The target was a RidA family protein from Burkholderiaceae, possibly a single domain of it. The site lay along one face of a helix, taking in the loops at either end and part of a second helix.

Target sequence: MNAFPIVRTAGNARMSKMVRAGNLLFLAGQTSSGAPDAGTIEEQATVALARIDALLQQAGSSKQRLLSVTIYLKDIALFDRMNAVWQNWVDPEHLPARCTVQATLGLPELLVEFSVTAAV

Starting antibody Fv: VH: QVQLVQSGAEVKKPGASVKVSCKASGYTFTNHYMHWVRQAPGQGLEWMGYIFAGTGNTKYHQNFKDRVTMTRDTSISTAYMELSRLRSDDTAVYYCARESERLRGLNFFEYWGQGTTVTVSS VL: DIVMSQSPSSLSASVGDRVTITCKSSQSDSRSKGLPFFLAWYQQKPGKSPKLLIYWAHKRQSGVPDRFSGSGSGTDFTLTISSLQPEDFATYYCQQSANGITFGQGTKLEIK

Folding the sequences together gives this model.
Amino acid sequence: MNAFPIVRTAGNARMSKMVRAGNLLFLAGQTSSGAPDAGTIEEQATVALARIDALLQQAGSSKQRLLSVTIYLKDIALFDRMNAVWQNWVDPEHLPARCTVQATLGLPELLVEFSVTAAV
Amino acid sequence: QVQLVQSGAEVKKPGASVKVSCKASGYTFTNHYMHWVRQAPGQGLEWMGYIFAGTGNTKYHQNFKDRVTMTRDTSISTAYMELSRLRSDDTAVYYCARESERLRGLNFFEYWGQGTTVTVSS
Amino acid sequence: DIVMSQSPSSLSASVGDRVTITCKSSQSDSRSKGLPFFLAWYQQKPGKSPKLLIYWAHKRQSGVPDRFSGSGSGTDFTLTISSLQPEDFATYYCQQSANGITFGQGTKLEIK
């Protein structure tokens, strides 16, 4: 059995910030955590998406190489406001598979979290 | 505390190359981008590109893509910017810069090196 | 290839004055709606490195006096110093990072 190369970028004691398996890239869930000035869904989504860009570029990827994105919203009523930020950010010629669901997030101040896979 | 300390001033002739260093301290070097920004005398700021210190991946502004090379040595936490085929309008102060940790990905530069003056004259 | 146009190029003012510097983005399409989140202002004193003052068009960086404020939306942005102090003599730059990274050409503020 040939093992795929797996590269882990350190995150914290519990998880990697991202994991590369061959040509596939898996990001830890991205939020605006640690940016306390990001209060609105627009601010939080903007920060989280910028962090996604930075991680993708760090790995030699880009938002044009997104494969799958799951979006967790604290309140599904935020859907259209989050989408406005998403549509301004995403490359319309390279849209990923996407789903959006309501969920309780890991910190009470968080309104949105993105789970991302991409190609390298 | 984050510090970025750059190499000293350089005087070069047209056609030569220059390599400016930026030594980082006070943070985990391999976890961050290093950006390079230059400023010609009496002029504004011009972004040149970045390197991610952990992987060495780079992105260059189109105006410099053919002449700039950004590298790093992770063993000494140092980033480098080399500009080749120098001409007189490359005379400038060259800065390394790093973004705020809490605003990662937004490319707002909280930390700056002291600058390296490069003079290109015959 | 976004151009950031600042005005004025220079101005003189007295201590205590209210000063306003403007910055206009060449980005005119629907993507300008997100531009405030990628808009910053810097102060640079002679012989020194730039200092981040404002991010997200209106948020003050830590340690920046509250006489500095930023505003704007769409493509038009303003930096205001409400009561000019002697230490505010500097050149001010706006920056966008929404599409590449570009800076305004600068506004030189001189104290009378």

All structures and binding effects here were computed rather than measured, and may be mistaken. Binder residues carry H: (heavy) or L: (light) and are numbered sequentially along each chain; unprefixed residues belong to the target. Each candidate was built from and compared with the working design, the best one up to that point.

L:p.Arg31Asn in the binder was predicted to weaken binding. This CDR-L1 arginine had only grazed Asn88, and the variant gave no reliable pose. So faint a contact did not explain the loss, and the arginine was kept.

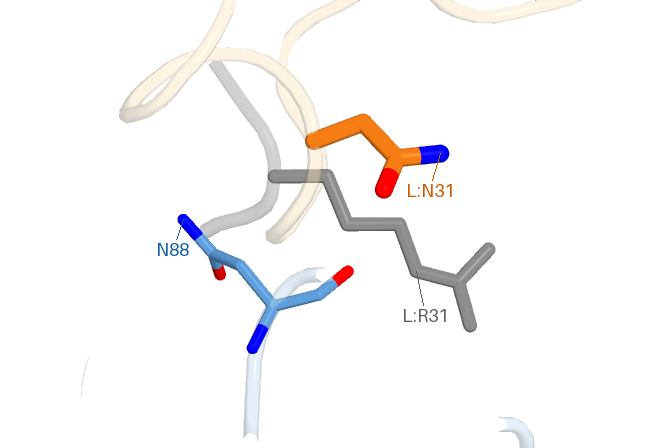
L:p.Arg31Asn beside Asn88, with the old side chain gray, the new one orange and the target blue. These views use one predicted model apiece and draw its polar contacts as dashes; the text goes by what most predictions agree on, which may be fewer bonds.

The H:p.Arg102Ile substitution reduced predicted affinity and was dropped. In CDR-H3, the arginine had formed a salt bridge with Asp37 and a backbone hydrogen bond to Arg51. Isoleucine could not pair with the acid, but without a dependable model, lost charge could not be separated from the effect of its branched shape.

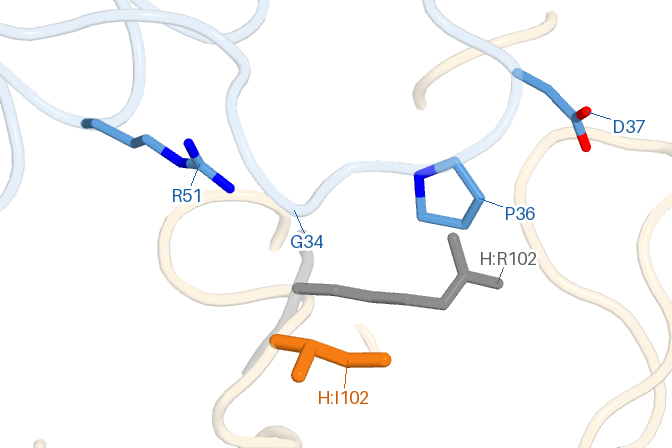
H:p.Arg102Ile with Gly34, Pro36, Asp37 and Arg51.

For H:p.Leu106Gly, the predicted binding outlook was strongly negative. The CDR-H3 leucine had rested on Ala50, midway along the main helix. Glycine probably uncovered that nonpolar patch and loosened the loop, although the variant could not be placed with confidence. Leucine stayed.

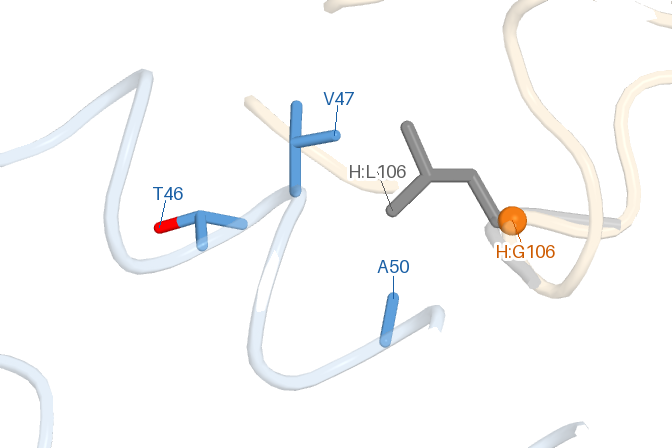
H:p.Leu106Gly laid onto the earlier pose, with Thr46, Val47 and Ala50.

The expectation for L:p.Arg31Gln/L:p.Gln61Glu was weaker binding. L:Arg31 had brushed Asn88, while L:Gln61 in CDR-L2 had no consistent target contact. The pose was uncertain and the old contacts offered no clear cause, so neither mutation could be singled out. Both were dropped.

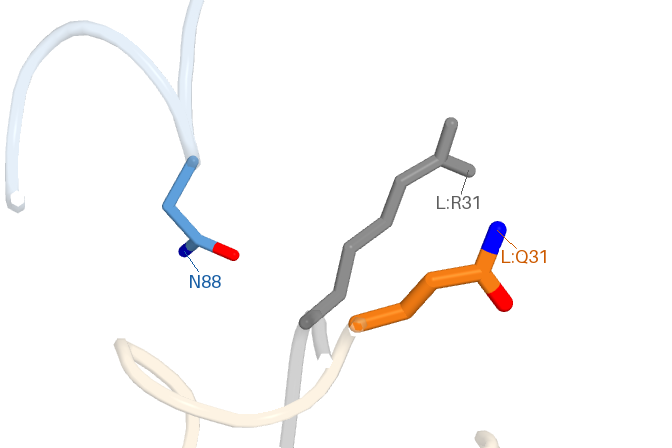
L:p.Arg31Gln beside Asn88.

The modelled interaction of the H:p.Gly105Asp variant lost much of its strength against the working design. This CDR-H3 glycine had lain just within reach of Ala50 and Ala54. No trustworthy pose emerged, but aspartate plausibly crowded the helix and set a charge against methyl groups. Glycine was retained.

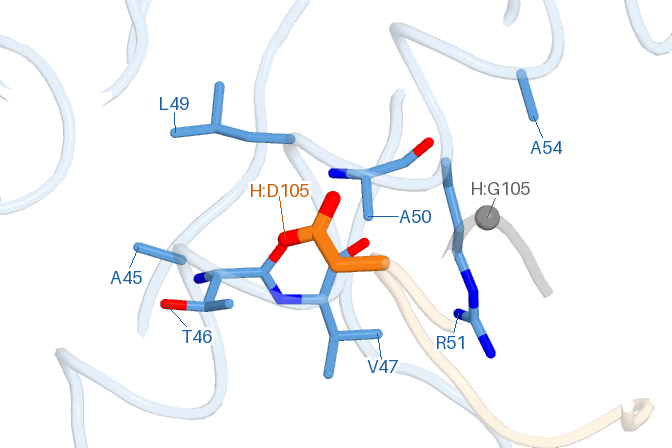
H:p.Gly105Asp laid onto the earlier pose, with target residues including Ala50, Arg51 and Ala54.

L:p.Trp56Ile in the binder was predicted to weaken binding greatly and was discarded. The CDR-L2 tryptophan had spanned Asp37 and Ala38 in the loop and Glu43 and Val47 in the helix. Isoleucine, whose placement remained uncertain, presumably could not cover both surfaces as the broad indole ring had.

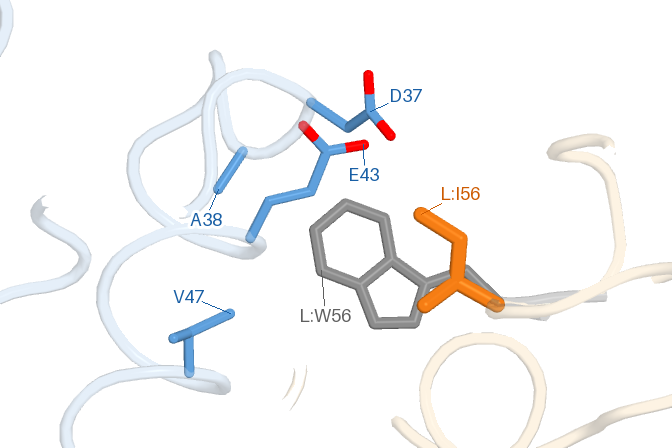
L:p.Trp56Ile laid onto the earlier pose, with Asp37, Ala38, Glu43 and Val47.

The H:p.Asn57Gln/L:p.Phe37Trp pair lowered computed affinity and was set aside. H:Asn57 in CDR-H2 had hydrogen-bonded to the Gln58 backbone, and L:Phe37 in CDR-L1 had lain against Glu42, Glu43 and Thr46. Either larger replacement could have disturbed a close fit, but no firm pose was found and their effects were not separated.

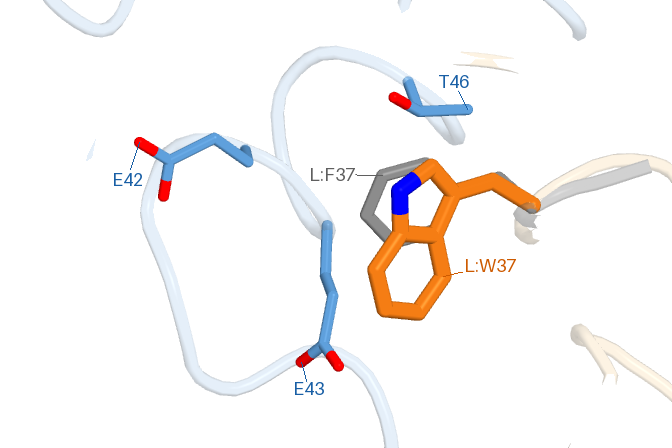
L:p.Phe37Trp laid onto the earlier pose, with Glu42, Glu43 and Thr46.

For L:p.Gly34Glu/L:p.Tyr55Asn, the computed outlook was strongly negative. L:Gly34 in CDR-L1 had skimmed Asn88, and the framework residue L:Tyr55 had hydrogen-bonded to Asp37. Asparagine may have been too short to keep that bond, or glutamate may have suited the second helix poorly. The unresolved pose left both possibilities open, and neither mutation was kept.

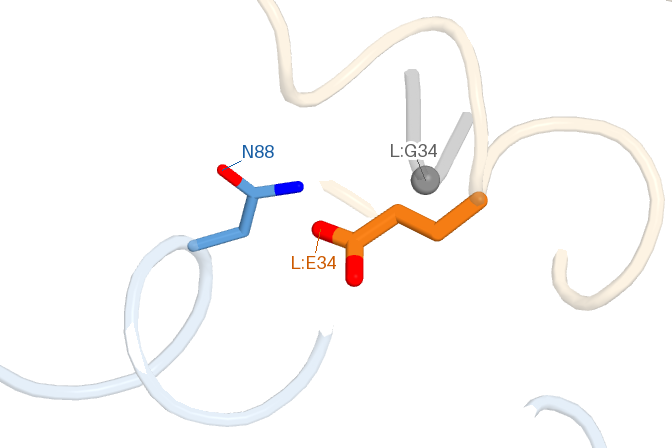
L:p.Gly34Glu beside Asn88.

The expectation for L:p.Gly34Phe was much stronger binding. Where glycine had scarcely reached Asn88, the phenyl ring lay across Ala84, Val85 and Asn88. Burying this largely nonpolar patch on the second helix probably accounted for the gain, which a charged glutamate would have been ill suited to provide. This candidate became the working design.

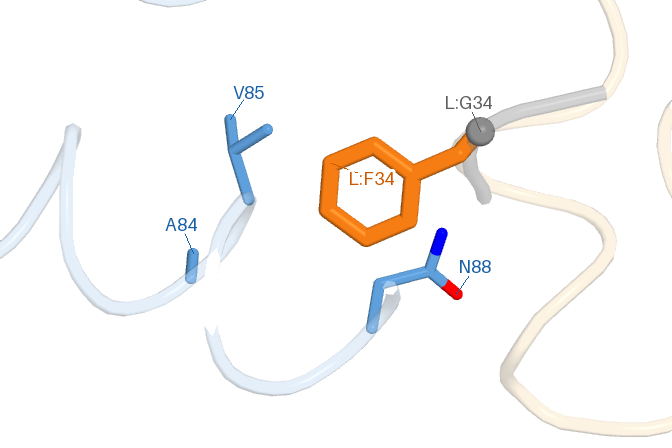
L:p.Gly34Phe with Ala84, Val85 and Asn88.

The modelled interaction of the L:p.Phe38Tyr variant gained strength over the working design, and the mutation was carried forward. Both rings at this CDR-L1 position sat against Thr46. The hydroxyl added polarity while preserving the aromatic surface, but no new contact appeared to explain the improvement.

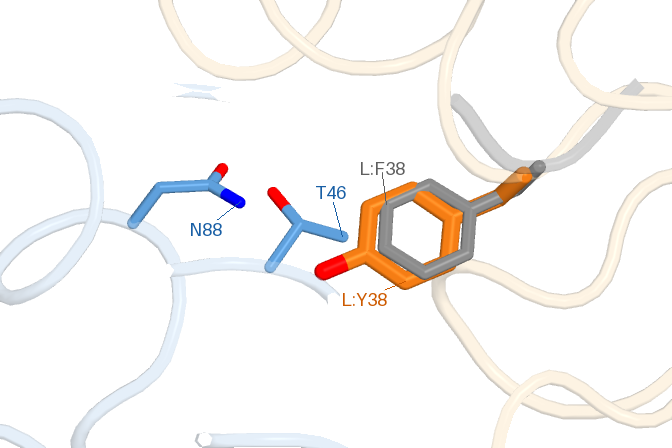
L:p.Phe38Tyr with Thr46 and Asn88.

H:p.Arg104Pro in the binder was predicted to weaken binding. The CDR-H3 arginine had made only glancing contact with Ala50 and Arg51, and in the starting design it lay near the like-charged Lys17. Proline packed against Arg51, so the contacts did not explain the decline; its ring may have constrained the loop unfavorably. Arginine stayed.

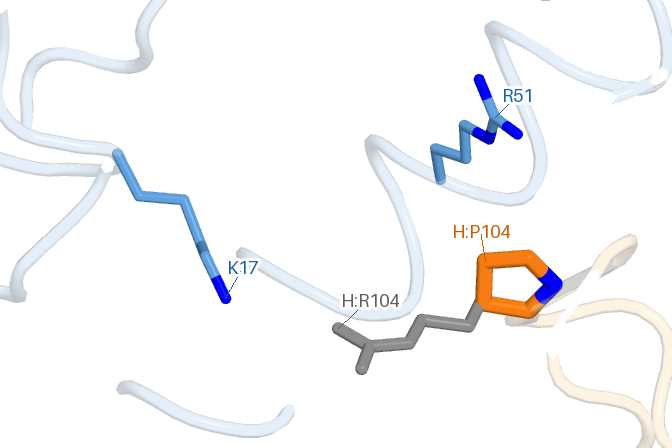
H:p.Arg104Pro with Lys17 and Arg51.

The H:p.Gly105Trp substitution sharply reduced predicted affinity and was rejected. A bulky ring replaced the glycine beside Ala50 and Ala54, and no reliable pose resulted. Since aspartate and tryptophan both fared badly, lack of room or a need for glycine's backbone flexibility seemed a likelier cause than charge alone.

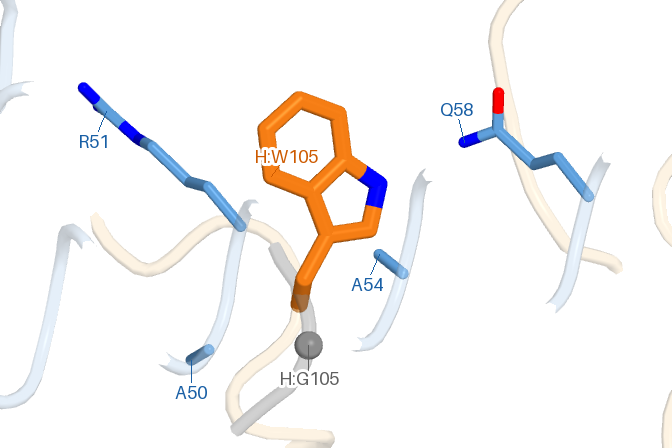
H:p.Gly105Trp with Ala50, Arg51, Ala54 and Gln58.

For L:p.Trp56Val, the predicted outlook was strongly negative. Valine offered even less surface than isoleucine to replace the contacts with Asp37, Ala38, Glu43 and Val47, and its pose was likewise uncertain. Together the two results suggested that hydrophobicity was insufficient without the size and flatness of tryptophan, which was retained.

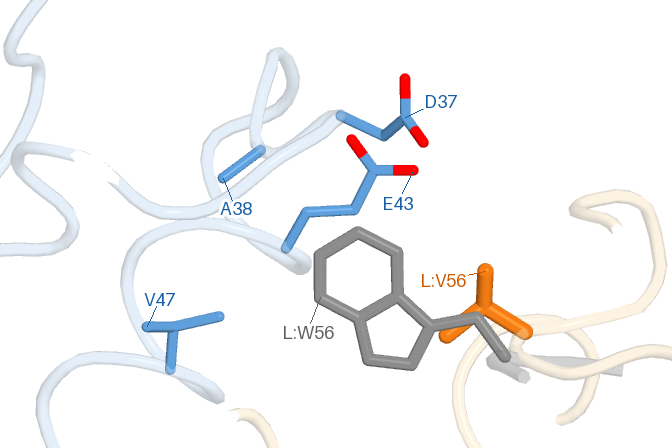
L:p.Trp56Val with Asp37, Ala38, Glu43 and Val47.

The expectation for H:p.Leu106Thr was much weaker binding, and it was not adopted. The leucine covering Ala50 gave way to a shorter, more polar residue that could not be confidently positioned. As with glycine, the likely cost was the loss of nonpolar packing on the helix.

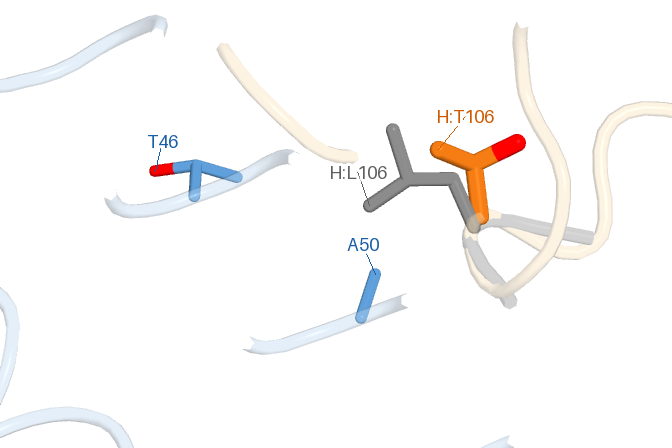
H:p.Leu106Thr laid onto the earlier pose, with Thr46 and Ala50.

The modelled interaction of the H:p.Tyr50Leu/H:p.Thr55Asn variant gained strength over the working design. In CDR-H2, H:Tyr50 had packed against Gln57 and hydrogen-bonded to it, whereas leucine hardly reached it. H:Asn55 kept threonine's hydrogen bond to the Gln58 backbone but lost its packing there. Elsewhere, H:Lys59 settled against Gln57 and H:Arg102 against Ala35. These adjustments may have outweighed the lost contacts, though neither mutation could be credited alone. Both were carried forward.

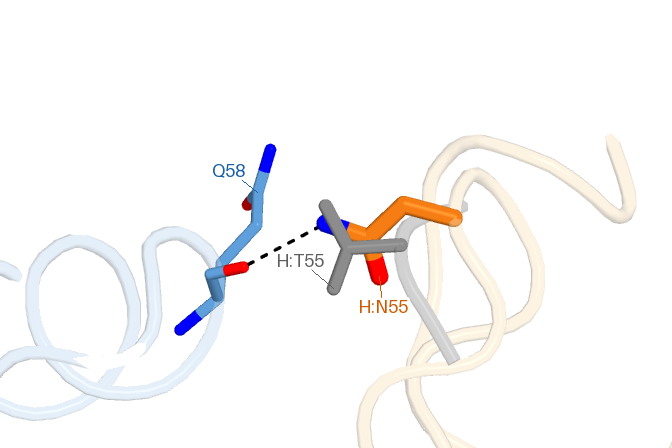
H:p.Thr55Asn beside Gln58.

H:p.Arg102Leu in the binder was predicted to leave binding about as it was. Leucine gave up the Asp37 salt bridge and the Ala35 contact, packed against Gly34 and Pro36 instead, and kept the backbone hydrogen bond to Arg51. H:Leu103 gained packing with Pro36 and L:Lys59 with Asp37, while H:Arg104 lost it with Ala54 and L:Tyr55 with Asp37. The exchanges apparently balanced, suggesting that isoleucine's earlier setback owed more to branching near the backbone than to lost charge, although the surrounding design had since changed. Arginine was kept.

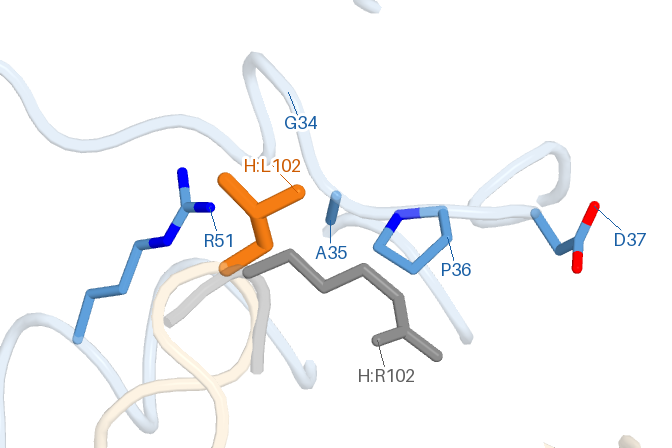
H:p.Arg102Leu with Gly34, Ala35, Pro36, Asp37 and Arg51.

The H:p.Arg102Pro/L:p.Phe37Leu pair greatly reduced computed affinity and was dropped. The arginine had engaged Ala35, Asp37 and Arg51, and the phenylalanine had covered Glu42, Glu43 and Thr46. Proline may have distorted the backbone that bonded to Arg51, or leucine may have covered less of the helix. The variant had no dependable pose, and neither mutation was tested alone.

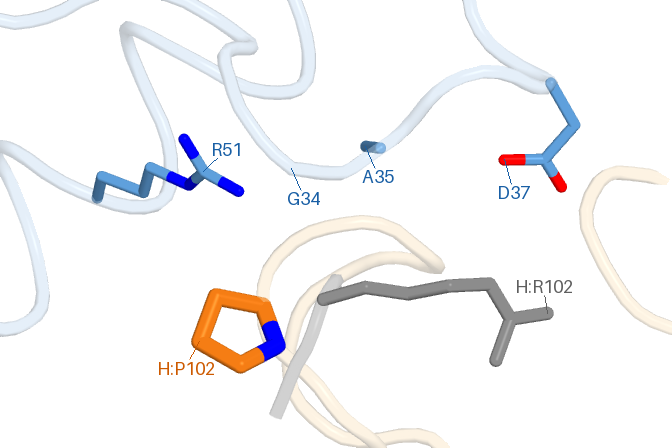
H:p.Arg102Pro laid onto the earlier pose, with Gly34, Ala35, Asp37 and Arg51.

The best design overall carried H:p.Tyr50Leu/H:p.Thr55Asn/L:p.Gly34Phe/L:p.Phe38Tyr. It was predicted to bind far better than the start, and its interface was modelled with confidence.

Final sequence: VH: QVQLVQSGAEVKKPGASVKVSCKASGYTFTNHYMHWVRQAPGQGLEWMGLIFAGNGNTKYHQNFKDRVTMTRDTSISTAYMELSRLRSDDTAVYYCARESERLRGLNFFEYWGQGTTVTVSS VL: DIVMSQSPSSLSASVGDRVTITCKSSQSDSRSKFLPFYLAWYQQKPGKSPKLLIYWAHKRQSGVPDRFSGSGSGTDFTLTISSLQPEDFATYYCQQSANGITFGQGTKLEIK

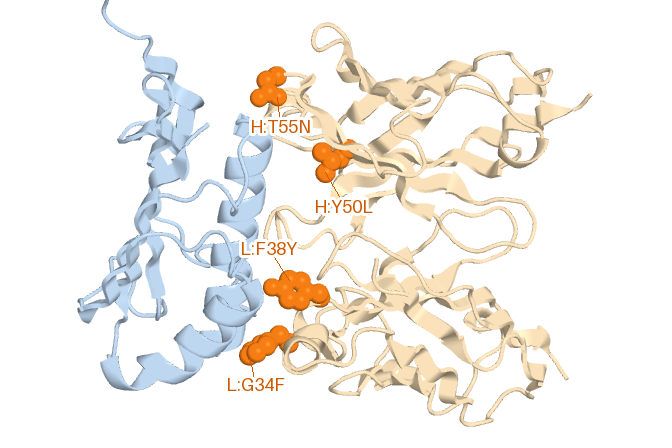
The whole final complex, with the target pale blue, the binder pale orange and the side chains that differ from the start as orange spheres.

The predictions favored a binder that covered the target's helices with light-chain aromatic rings: phenylalanine at L:34 over Ala84, Val85 and Asn88, tyrosine at L:38 on Thr46, and tryptophan at L:56 bridging the Asp37 loop and the main helix. L:Phe37 on the helix and L:Tyr55 bonding to Asp37 also seemed worth keeping, though each was changed only alongside another mutation.

In the heavy chain, they favored glycine at H:105 and leucine at H:106 beside Ala50. H:102 accepted either arginine, which paired with Asp37, or leucine, which packed against the loop, with the backbone bond to Arg51 present in both. At the helix's far end, H:Tyr33, H:Asn55 and H:Asn57 supplied polar groups for the target backbone, and leucine at H:50 was favored together with asparagine at H:55.

The predictions argued most strongly against side chains at H:105, small or polar residues at H:106, and small branched residues at L:56. They also disfavored isoleucine at H:102, asparagine at L:31, and both candidates that put proline into CDR-H3.